User: The target is the nitrogenase-stabilizing/protective protein NifW from Rhodospirillum centenum.

Target sequence: MRLIDTLMRLSAAEEFFEVLAVPYDPAVLRVARLHILRRMGERLSGTDLAALPDGAVRALARSALEAAYAEFTRTRPIDARVFQVLKTARHPRGRSFVPLSSLRR

Starting antibody Fv, numbered sequentially along each chain: VH: QVQLVQSGAEVKKPGASVKVSCKASGYTSTDYKMNWVRQAPRQGLEWMGMIRFSIGFTRYAQKFKDRVTMTRDTSTSTVYMELSSLRSEDTAVYYCARLEFSSDGELKSYWGQGTLVTVSS VL: DIVMTQTPLSLSVTPGQPASISCRSSESLVLPAGIIALYWYLHKPGQPPQLLIYLASNRFSGVPDRFSGSGSGTDFTLKISRVEAEDVGVYYCMQSLQLARTFGGGTKVEIK

Modelled complex:
């Protein structure tokens, strides 16, 4: 199975981070998962991923996810007080639909 | 093994439209992008646009965006490229083409045989 | 659109001699992790274009080893170590960095 097909079958944001081996703070992901994945999709939308080998797809997708995550954390820093509360209470159990249409362009 | 078979040659007058078909045959996925590339004597190879067969999403080259329309028919595994307001400069051989990695990790490159469109008064 | 510029416009080569074709892009074709979205095609009259080199330096299946590609960033080269009669045609570079692909202007290769 091609990596792009694997990525398109994922349903939870955590799965993208885990499959692509991108570190993340679960507290950030809980509040920003849909926005981060939308930005990842937008960064990938200009590239024909089907025309790239799996190693290239992995590298590109990882880079896009890293950049999307960094955009959110740089743009919306969690202050120390809020961040501390989220760390002590977080269980990243939420699942959300990811619009994969941008990966299929 | 995939084969792309295009419709036959056409002669058109300036101002008319032409619709070229490209049928995929053989064993193939329905989730692919069909590209259209033309070769005009003075312009060399030009990418005109693409259509993603499964969902109908299109992207067109800026040069052609106001005159080109790409569609597909899922029941016949056929894509179409229609170019309107034809000019003599549109005289070219038009190709459909696919370029993608298959599930076995090999790069696949498929081209139709080409369709000559001649635009003359 | 990314502009692709090829030089020379034509080459006349004695059989058995090397040929070198240059391609320059208006912006970098390097994707993250160093993947290079640059392709080389040969177009012979009466035939569809043939893919020769993908991702800048990889020979496509069935392409003789006398063909090699190199370069990164914005500057790319196709080399034919020993030109044969069957190599006659027009060579094109193409970028696939964007969905809206673009070709270079072509380089016609002829035998003297």
């Amino acid at each position: 199975m091609r990596l792009i097909d694997t990525l398109m079958r994922l349903s939870a944001a955590e799965e993208f981070f885990e499959v692509l081996a991108v570190p993340y703070d679960p507290a950030v992901l809980r509040v920003a998962r849909l926005h981060i994945l939308r930005r990842m999709g937008e960064r990938l939308s200009g590239t024909d991923l089907a025309a790239l080998p799996d190693g290239a797809v992995r590298a590109l997708a990882r880079s896009a996810l890293e950049a999307a995550y960094a955009e959110f954390t740089r743009t919306r820093p969690i202050d120390a007080r809020v961040f501390q509360v989220l760390k002590t209470a977080r269980h990243p159990r939420g699942r959300s639909f990811v619009p994969l249409s941008s990966l299929r362009r | 093994q995939v084969q792309l078979v295009q419709s036959g040659a056409e002669v058109k007058k300036p101002g008319a439209s032409v619709k070229v078909s490209c049928k995929a045959s053989g064993y193939t996925s329905t989730d692919y992008k069909m590209n259209w590339v033309r070769q005009a004597p003075r312009q060399g190879l030009e990418w005109m646009g693409m259509i993603r067969f499964s969902i109908g999403f299109t992207r067109y080259a800026q040069k052609f965006k106001d005159r080109v329309t790409m569609t597909r028919d899922t029941s016949t595994s056929t894509v179409y490229m229609e170019l309107s307001s034809l000019r003599s400069e549109d005289t070219a051989v038009y190709y459909c083409a696919r370029l993608e990695f298959s599930s076995d990790g090999e790069l696949k490159s498929y081209w139709g045989q080409g369709t000559l469109v001649t635009v003359s008064s | 659109d990314i502009v692709m510029t090829q030089t020379p416009l034509s080459l006349s080569v004695t059989p058995g001699q090397p040929a070198s074709i240059s391609c320059r892009s208006s912006e970098s074709l390097v994707l993250p992790a160093g993947i290079i979205a640059l392709y080389w095609y040969l177009h012979k009259p009466g035939q569809p274009p043939q893919l020769l080199i993908y991702l800048a330096s990889n020979r496509f299946s069935g392409v003789p080893d006398r063909f090699s590609g190199s370069g990164s960033g914005t500057d790319f080269t196709l080399k034919i170590s020993r030109v044969e009669a069957e190599d006659v045609g027009v060579y094109y570079c193409m970028q696939s960095l964007q969905l809206a692909r673009t070709f270079g202007g072509g380089t016609k290769v002829e035998i003297k």

Expert: All structures and all effects of sequence changes here are computed predictions, not measurements.

User: What does light A33L do?

Expert: Light A33 rests against target A59. With leucine, predicted binding is reduced. The larger side chain also reaches target G55, but the heavy chain loses packing against target R2, D48 and A50, so the bulk may disturb the fit elsewhere. The starting design remains the incumbent.

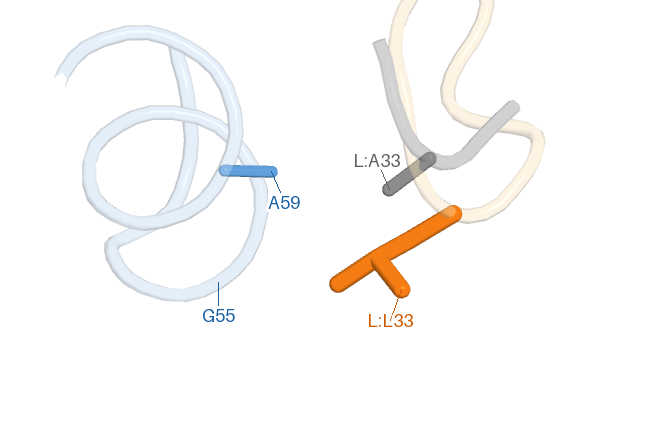
Light A33L near target G55 and A59, with the old binder laid onto the new pose, the old side chain gray, the new one orange and target residues blue. Dashes in these pictures mark polar contacts in a single prediction; the text counts only contacts that most of the models share.

User: And heavy D104S?

Expert: Heavy D104, in CDR-H3, has no stable partner on the target. Predicted binding is unchanged, and the incumbent stays. Serine finds no partner either, which probably explains why the charge matters little.

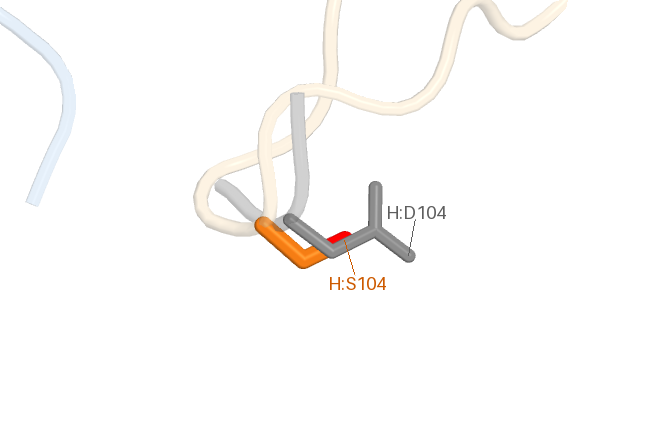
Heavy D104S, with no target residue close enough to draw.

User: What about heavy F57Q with heavy L99M?

Expert: Heavy F57 lies against target R105, while heavy L99 grazes target D48 and A51. The variant is expected to bind about as well and is not kept. Glutamine still meets target R105 and methionine brushes target A51, suggesting that both positions tolerate some variety.

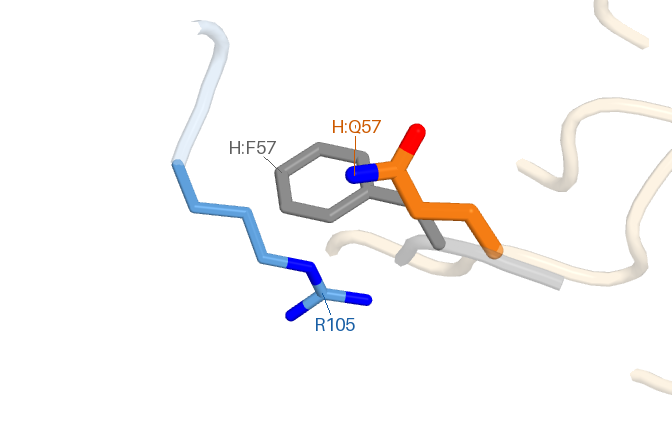
Heavy F57Q beside target R105.

User: How do heavy K33S and heavy S54N fare together?

Expert: Heavy K33, in CDR-H1, forms a salt bridge with target D48 and a hydrogen bond to the backbone of target R105. Heavy S54 has no lasting contact. Predicted binding is improved, and this variant becomes the incumbent. Serine only skims target D48, asparagine has no steady partner, and several interactions disappear, so the contacts offer no simple explanation. Less positive charge near target R105, which heavy R59 also no longer approaches, might help. Neither replacement can be credited alone.

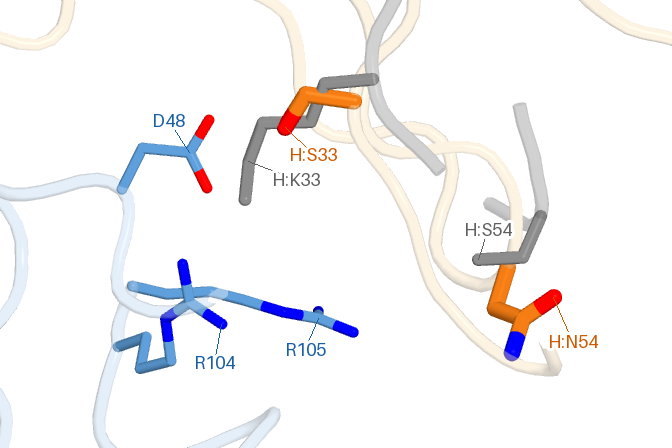
Heavy K33S and S54N with target D48, R104 and R105.

User: What happens with light I35V?

Expert: Light I35, in CDR-L1, touches target A56. Shortening it leaves predicted binding unchanged, so isoleucine stays. Valine reaches the same residue, apparently without needing the extra carbon.

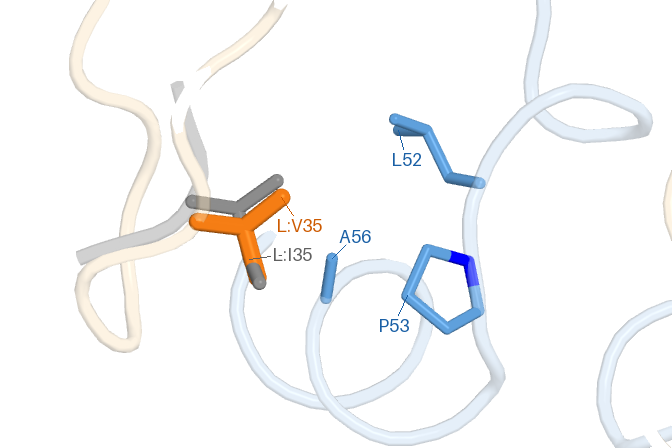
Light I35V with target L52, P53 and A56.

User: And light P32V, in the same loop?

Expert: Light P32 sits against A59 and L60 on a target helix. The variant is a slightly better predicted binder and becomes the incumbent. Valine keeps both contacts, while heavy I55 and F57 gain contact with target R104 and R105, respectively. Exchanging proline's constrained ring for a branched hydrophobic side chain may let the loop settle better.

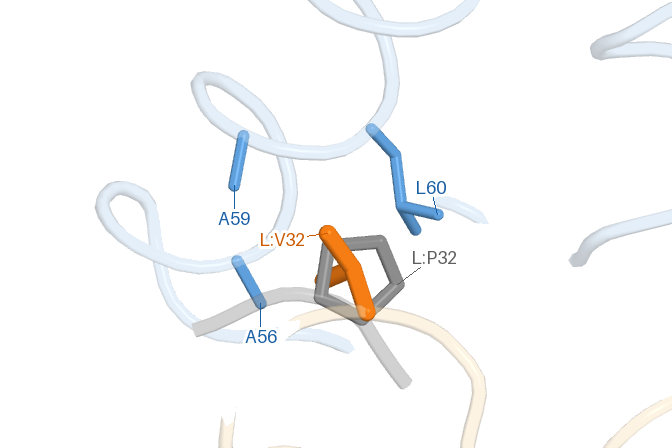
Light P32V with target A56, A59 and L60.

User: What does heavy S29Y do?

Expert: Heavy S29 makes no consistent target contact. Tyrosine is predicted to diminish binding and is dropped. It touches and hydrogen-bonds to target D5, but the heavy I55 and F57 contacts with target R104 and R105 vanish. The new bond may not repay the cost of accommodating the ring.

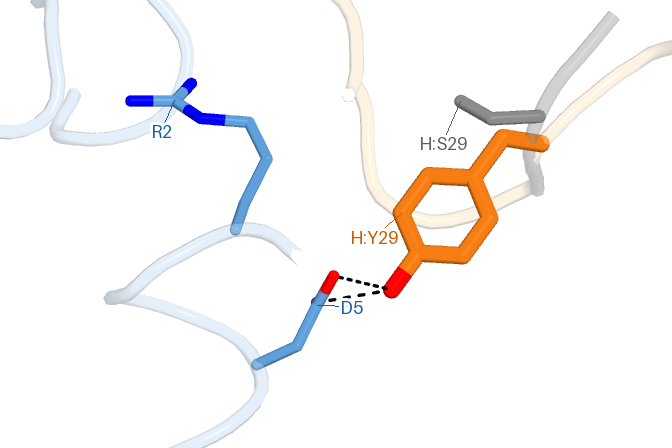
Heavy S29Y near target R2 and D5.

User: How about heavy F101K?

Expert: Heavy F101, in CDR-H3, nestles against target A51, L52 and P53, and its backbone hydrogen-bonds to target R2 and A50. The variant is expected to be a weaker binder, so phenylalanine stays. The pose shifts, with lysine bonding to the backbone of target L52 but lying near the positive target R2. Charge repulsion and the loss of a ring suited to this nonpolar patch are likely causes.

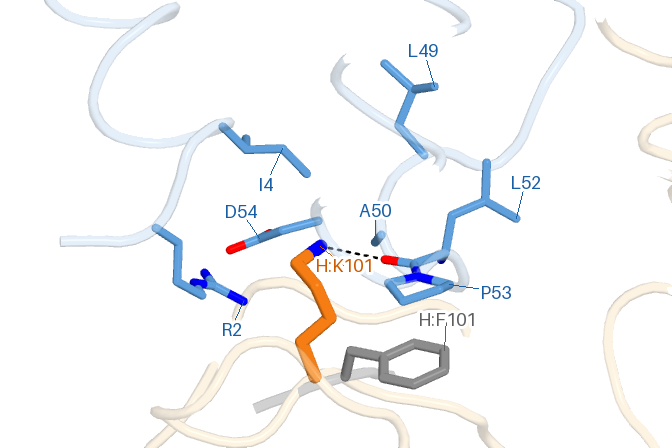
Heavy F101K among target R2, I4, L49, A50, L52, P53 and D54.

User: What if heavy D31V is paired with light V32P?

Expert: Heavy D31 lies near the similarly negative target D5, and light V32 touches target A59 and L60. Predicted binding holds level, and neither replacement is kept. Heavy V31 meets target I4, while the restored proline retains only target L60. A gain at one site may offset a loss at the other.

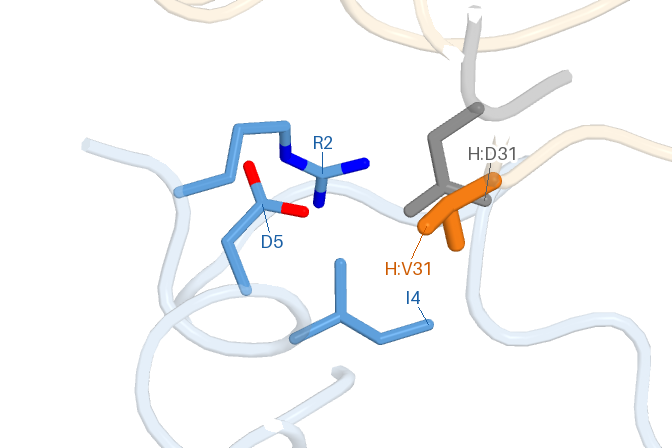
Heavy D31V with target R2, I4 and D5.

User: And heavy D31I with heavy L99G?

Expert: Heavy D31 again starts near target D5, and heavy L99 just brushes target A51. This is an equivalent predicted binder, leaving the incumbent in place. Isoleucine spreads across target I4, D5 and M8, and glycine grazes target A50 and A51. Heavy F101 loses its backbone bond to target A50, so a looser CDR-H3 might cancel the added packing.

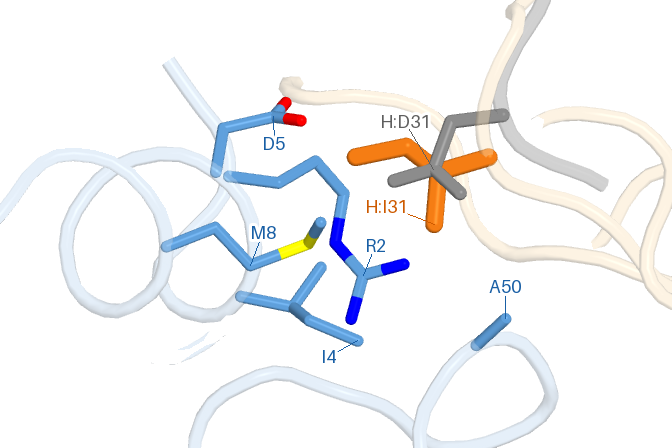
Heavy D31I with target R2, I4, D5, M8 and A50.

User: What comes of heavy N54D?

Expert: Heavy N54, in CDR-H2, lightly touches target R104. Predicted binding is unchanged, and asparagine stays. Aspartate only skims target R105. Heavy D31 gains a salt bridge to that arginine, but lost packing at target R104 and D48 may balance it.

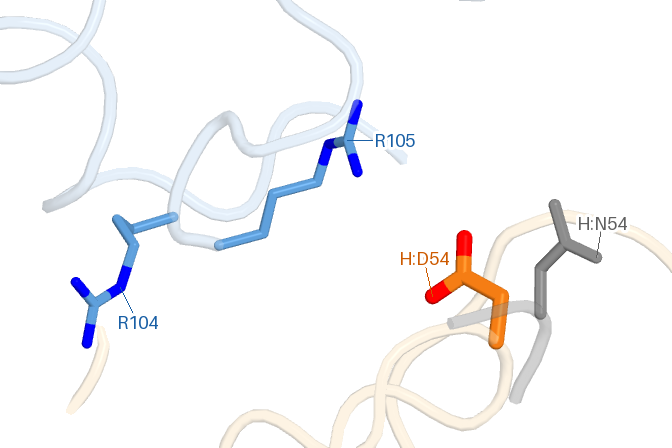
Heavy N54D near target R104 and R105.

User: What about light V32M?

Expert: Light V32 contacts target A59 and L60. Methionine makes no appreciable difference to predicted binding and is not adopted. It adds target A56, while contacts elsewhere with target P53, R104 and R105 lapse. This helix face seems to accept a longer hydrophobic side chain without rewarding it.

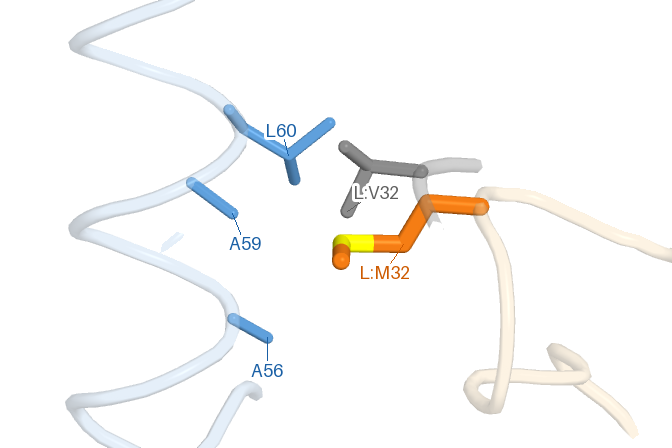
Light V32M with target A56, A59 and L60.

User: How does heavy R52K combine with light R101L?

Expert: Both arginines form salt bridges with target D48. The pair gives a poorer predicted binder and is discarded. Lysine preserves its bridge, whereas leucine has no stable hold on the target. Losing the light-chain bridge is the likely cause, though neither replacement is tested separately.

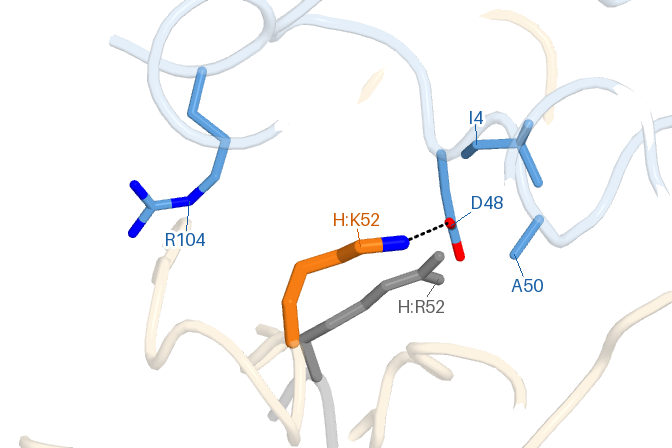
Heavy R52K with target I4, D48, A50 and R104.

User: What does heavy D31V do by itself?

Expert: Heavy D31 still places its negative charge near target D5. Predicted binding is slightly improved, making this the incumbent. Valine leans on target I4, and heavy R52 gains a hydrogen bond to the backbone of target T47. Trading repulsion for a hydrophobic contact probably helps, a benefit that light V32P may have masked earlier.

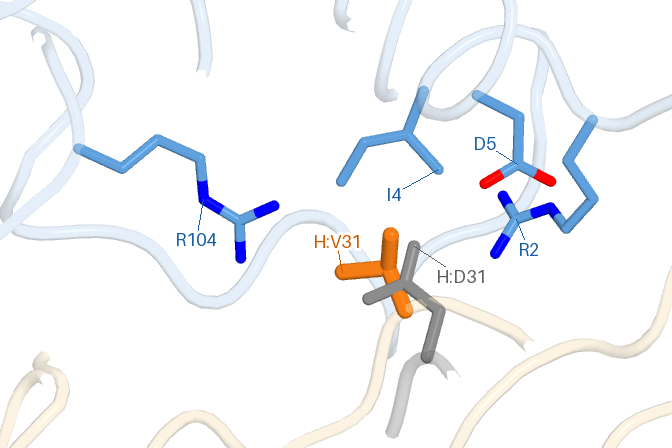
Heavy D31V with target R2, I4, D5 and R104.

User: And heavy G105N?

Expert: Heavy G105, in CDR-H3, has no regular target contact. The variant is expected to bind much like the incumbent, which stays. Asparagine only grazes target R2 and D54, probably too lightly to matter.

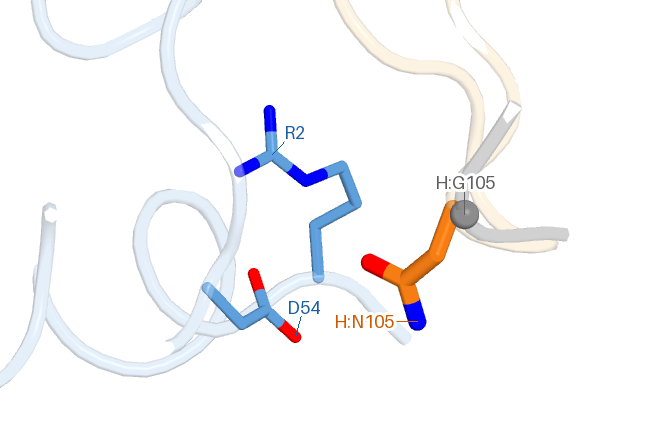
Heavy G105N near target R2 and D54.

User: What about light V30L with light V32P?

Expert: Light V30 has no steady partner, while light V32 now spans target A56, A59 and L60. Predicted binding is about the same, and both valines stay. Leucine finds no partner, and proline touches only target L60. New contacts elsewhere, including a hydrogen bond from heavy S33 to target D48, may compensate.

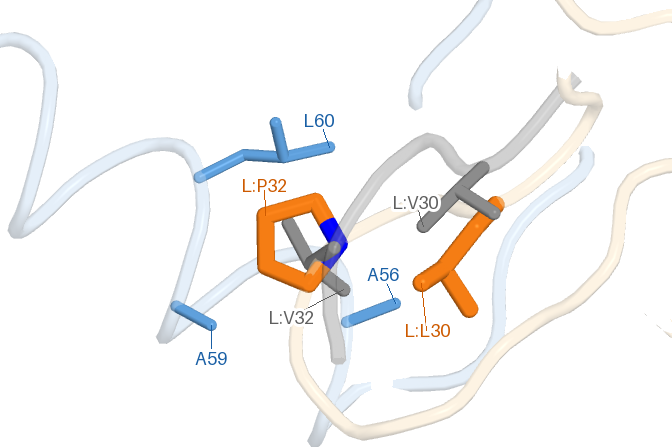
Light V32P and V30L with target A56, A59 and L60.

User: What happens when heavy E106K reverses a charge?

Expert: Heavy E106 does not engage the target consistently. The reversal leaves predicted binding unchanged and is not carried forward. Lysine is equally unengaged, so charge here appears to matter little.

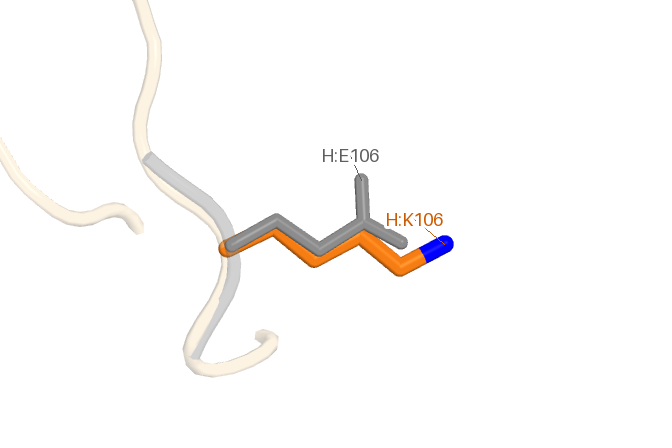
Heavy E106K, with no target residue near enough to show.

User: How does heavy G105N fare with light V32P?

Expert: Heavy G105 lacks a stable contact, and light V32 covers target A56, A59 and L60. Together the replacements are predicted to diminish binding, so the incumbent stands. Asparagine hydrogen-bonds to target R2, but proline gives up target A56. Since heavy G105N alone is neutral, proline is the likelier cause, although its neutral pairing with light V30L suggests that the cost depends on context.

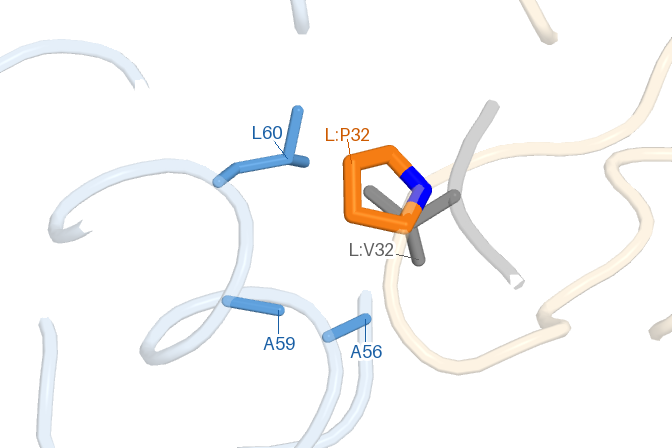
Light V32P with target A56, A59 and L60.

User: And heavy S102Y?

Expert: Heavy S102 makes only glancing contact with target R2. The variant is a poorer predicted binder and is set aside. The pose shifts, and tyrosine takes up contacts that heavy F101 makes in the incumbent: target R2, A51, L52 and P53, plus the backbone bond to target A50. Heavy E100 ends up near the similarly charged target D48. A second ring may compete for the same patch and pull the loop out of register.

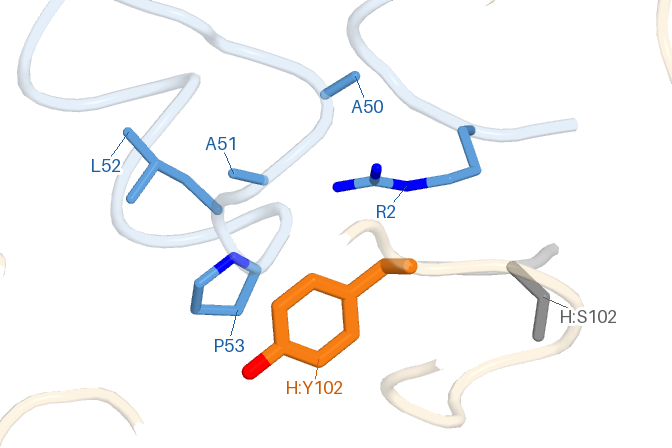
Heavy S102Y with target R2, A50, A51, L52 and P53.

User: Which design is best overall?

Expert: The one carrying heavy D31V, K33S and S54N with light P32V. It is expected to be a far stronger binder than the start, and its interface is predicted with moderate confidence.

Final sequence: VH: QVQLVQSGAEVKKPGASVKVSCKASGYTSTVYSMNWVRQAPRQGLEWMGMIRFNIGFTRYAQKFKDRVTMTRDTSTSTVYMELSSLRSEDTAVYYCARLEFSSDGELKSYWGQGTLVTVSS VL: DIVMTQTPLSLSVTPGQPASISCRSSESLVLVAGIIALYWYLHKPGQPPQLLIYLASNRFSGVPDRFSGSGSGTDFTLKISRVEAEDVGVYYCMQSLQLARTFGGGTKVEIK

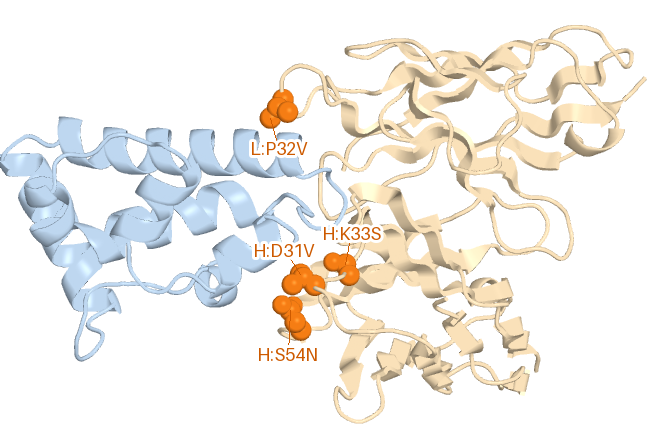
The whole final complex, with the target pale blue, the binder pale orange and side chains that differ from the start as orange spheres.

User: What does this target want from a binder?

Expert: The predictions favor hydrophobic coverage of two neighboring patches. Heavy F101 supplies an aromatic ring for target A51, L52 and P53, along with backbone hydrogen bonds. Light L31, V32 and I35 cover the helix face at target A56, A59 and L60, where valine or methionine at light 32 seems modestly preferable to proline.

They also favor a positive partner for target D48, supplied by light R101, beside the backbone bond from light L99 to target G46. Valine at heavy 31 suits target I4 and D5 slightly better than aspartate does, and serine at heavy 33 with asparagine at heavy 54 is favored as a pair. Heavy R52, I55 and F57 meet the target's R104 and R105 tail, though those contacts come and go.

The predictions argue against lysine at heavy 101, tyrosine at heavy 29 or 102, leucine at light 33 and, probably, removing the charge at light 101. Changing charge at heavy 104 or 106 offers little, and a new contact is no assurance of better predicted binding when it disturbs the existing fit.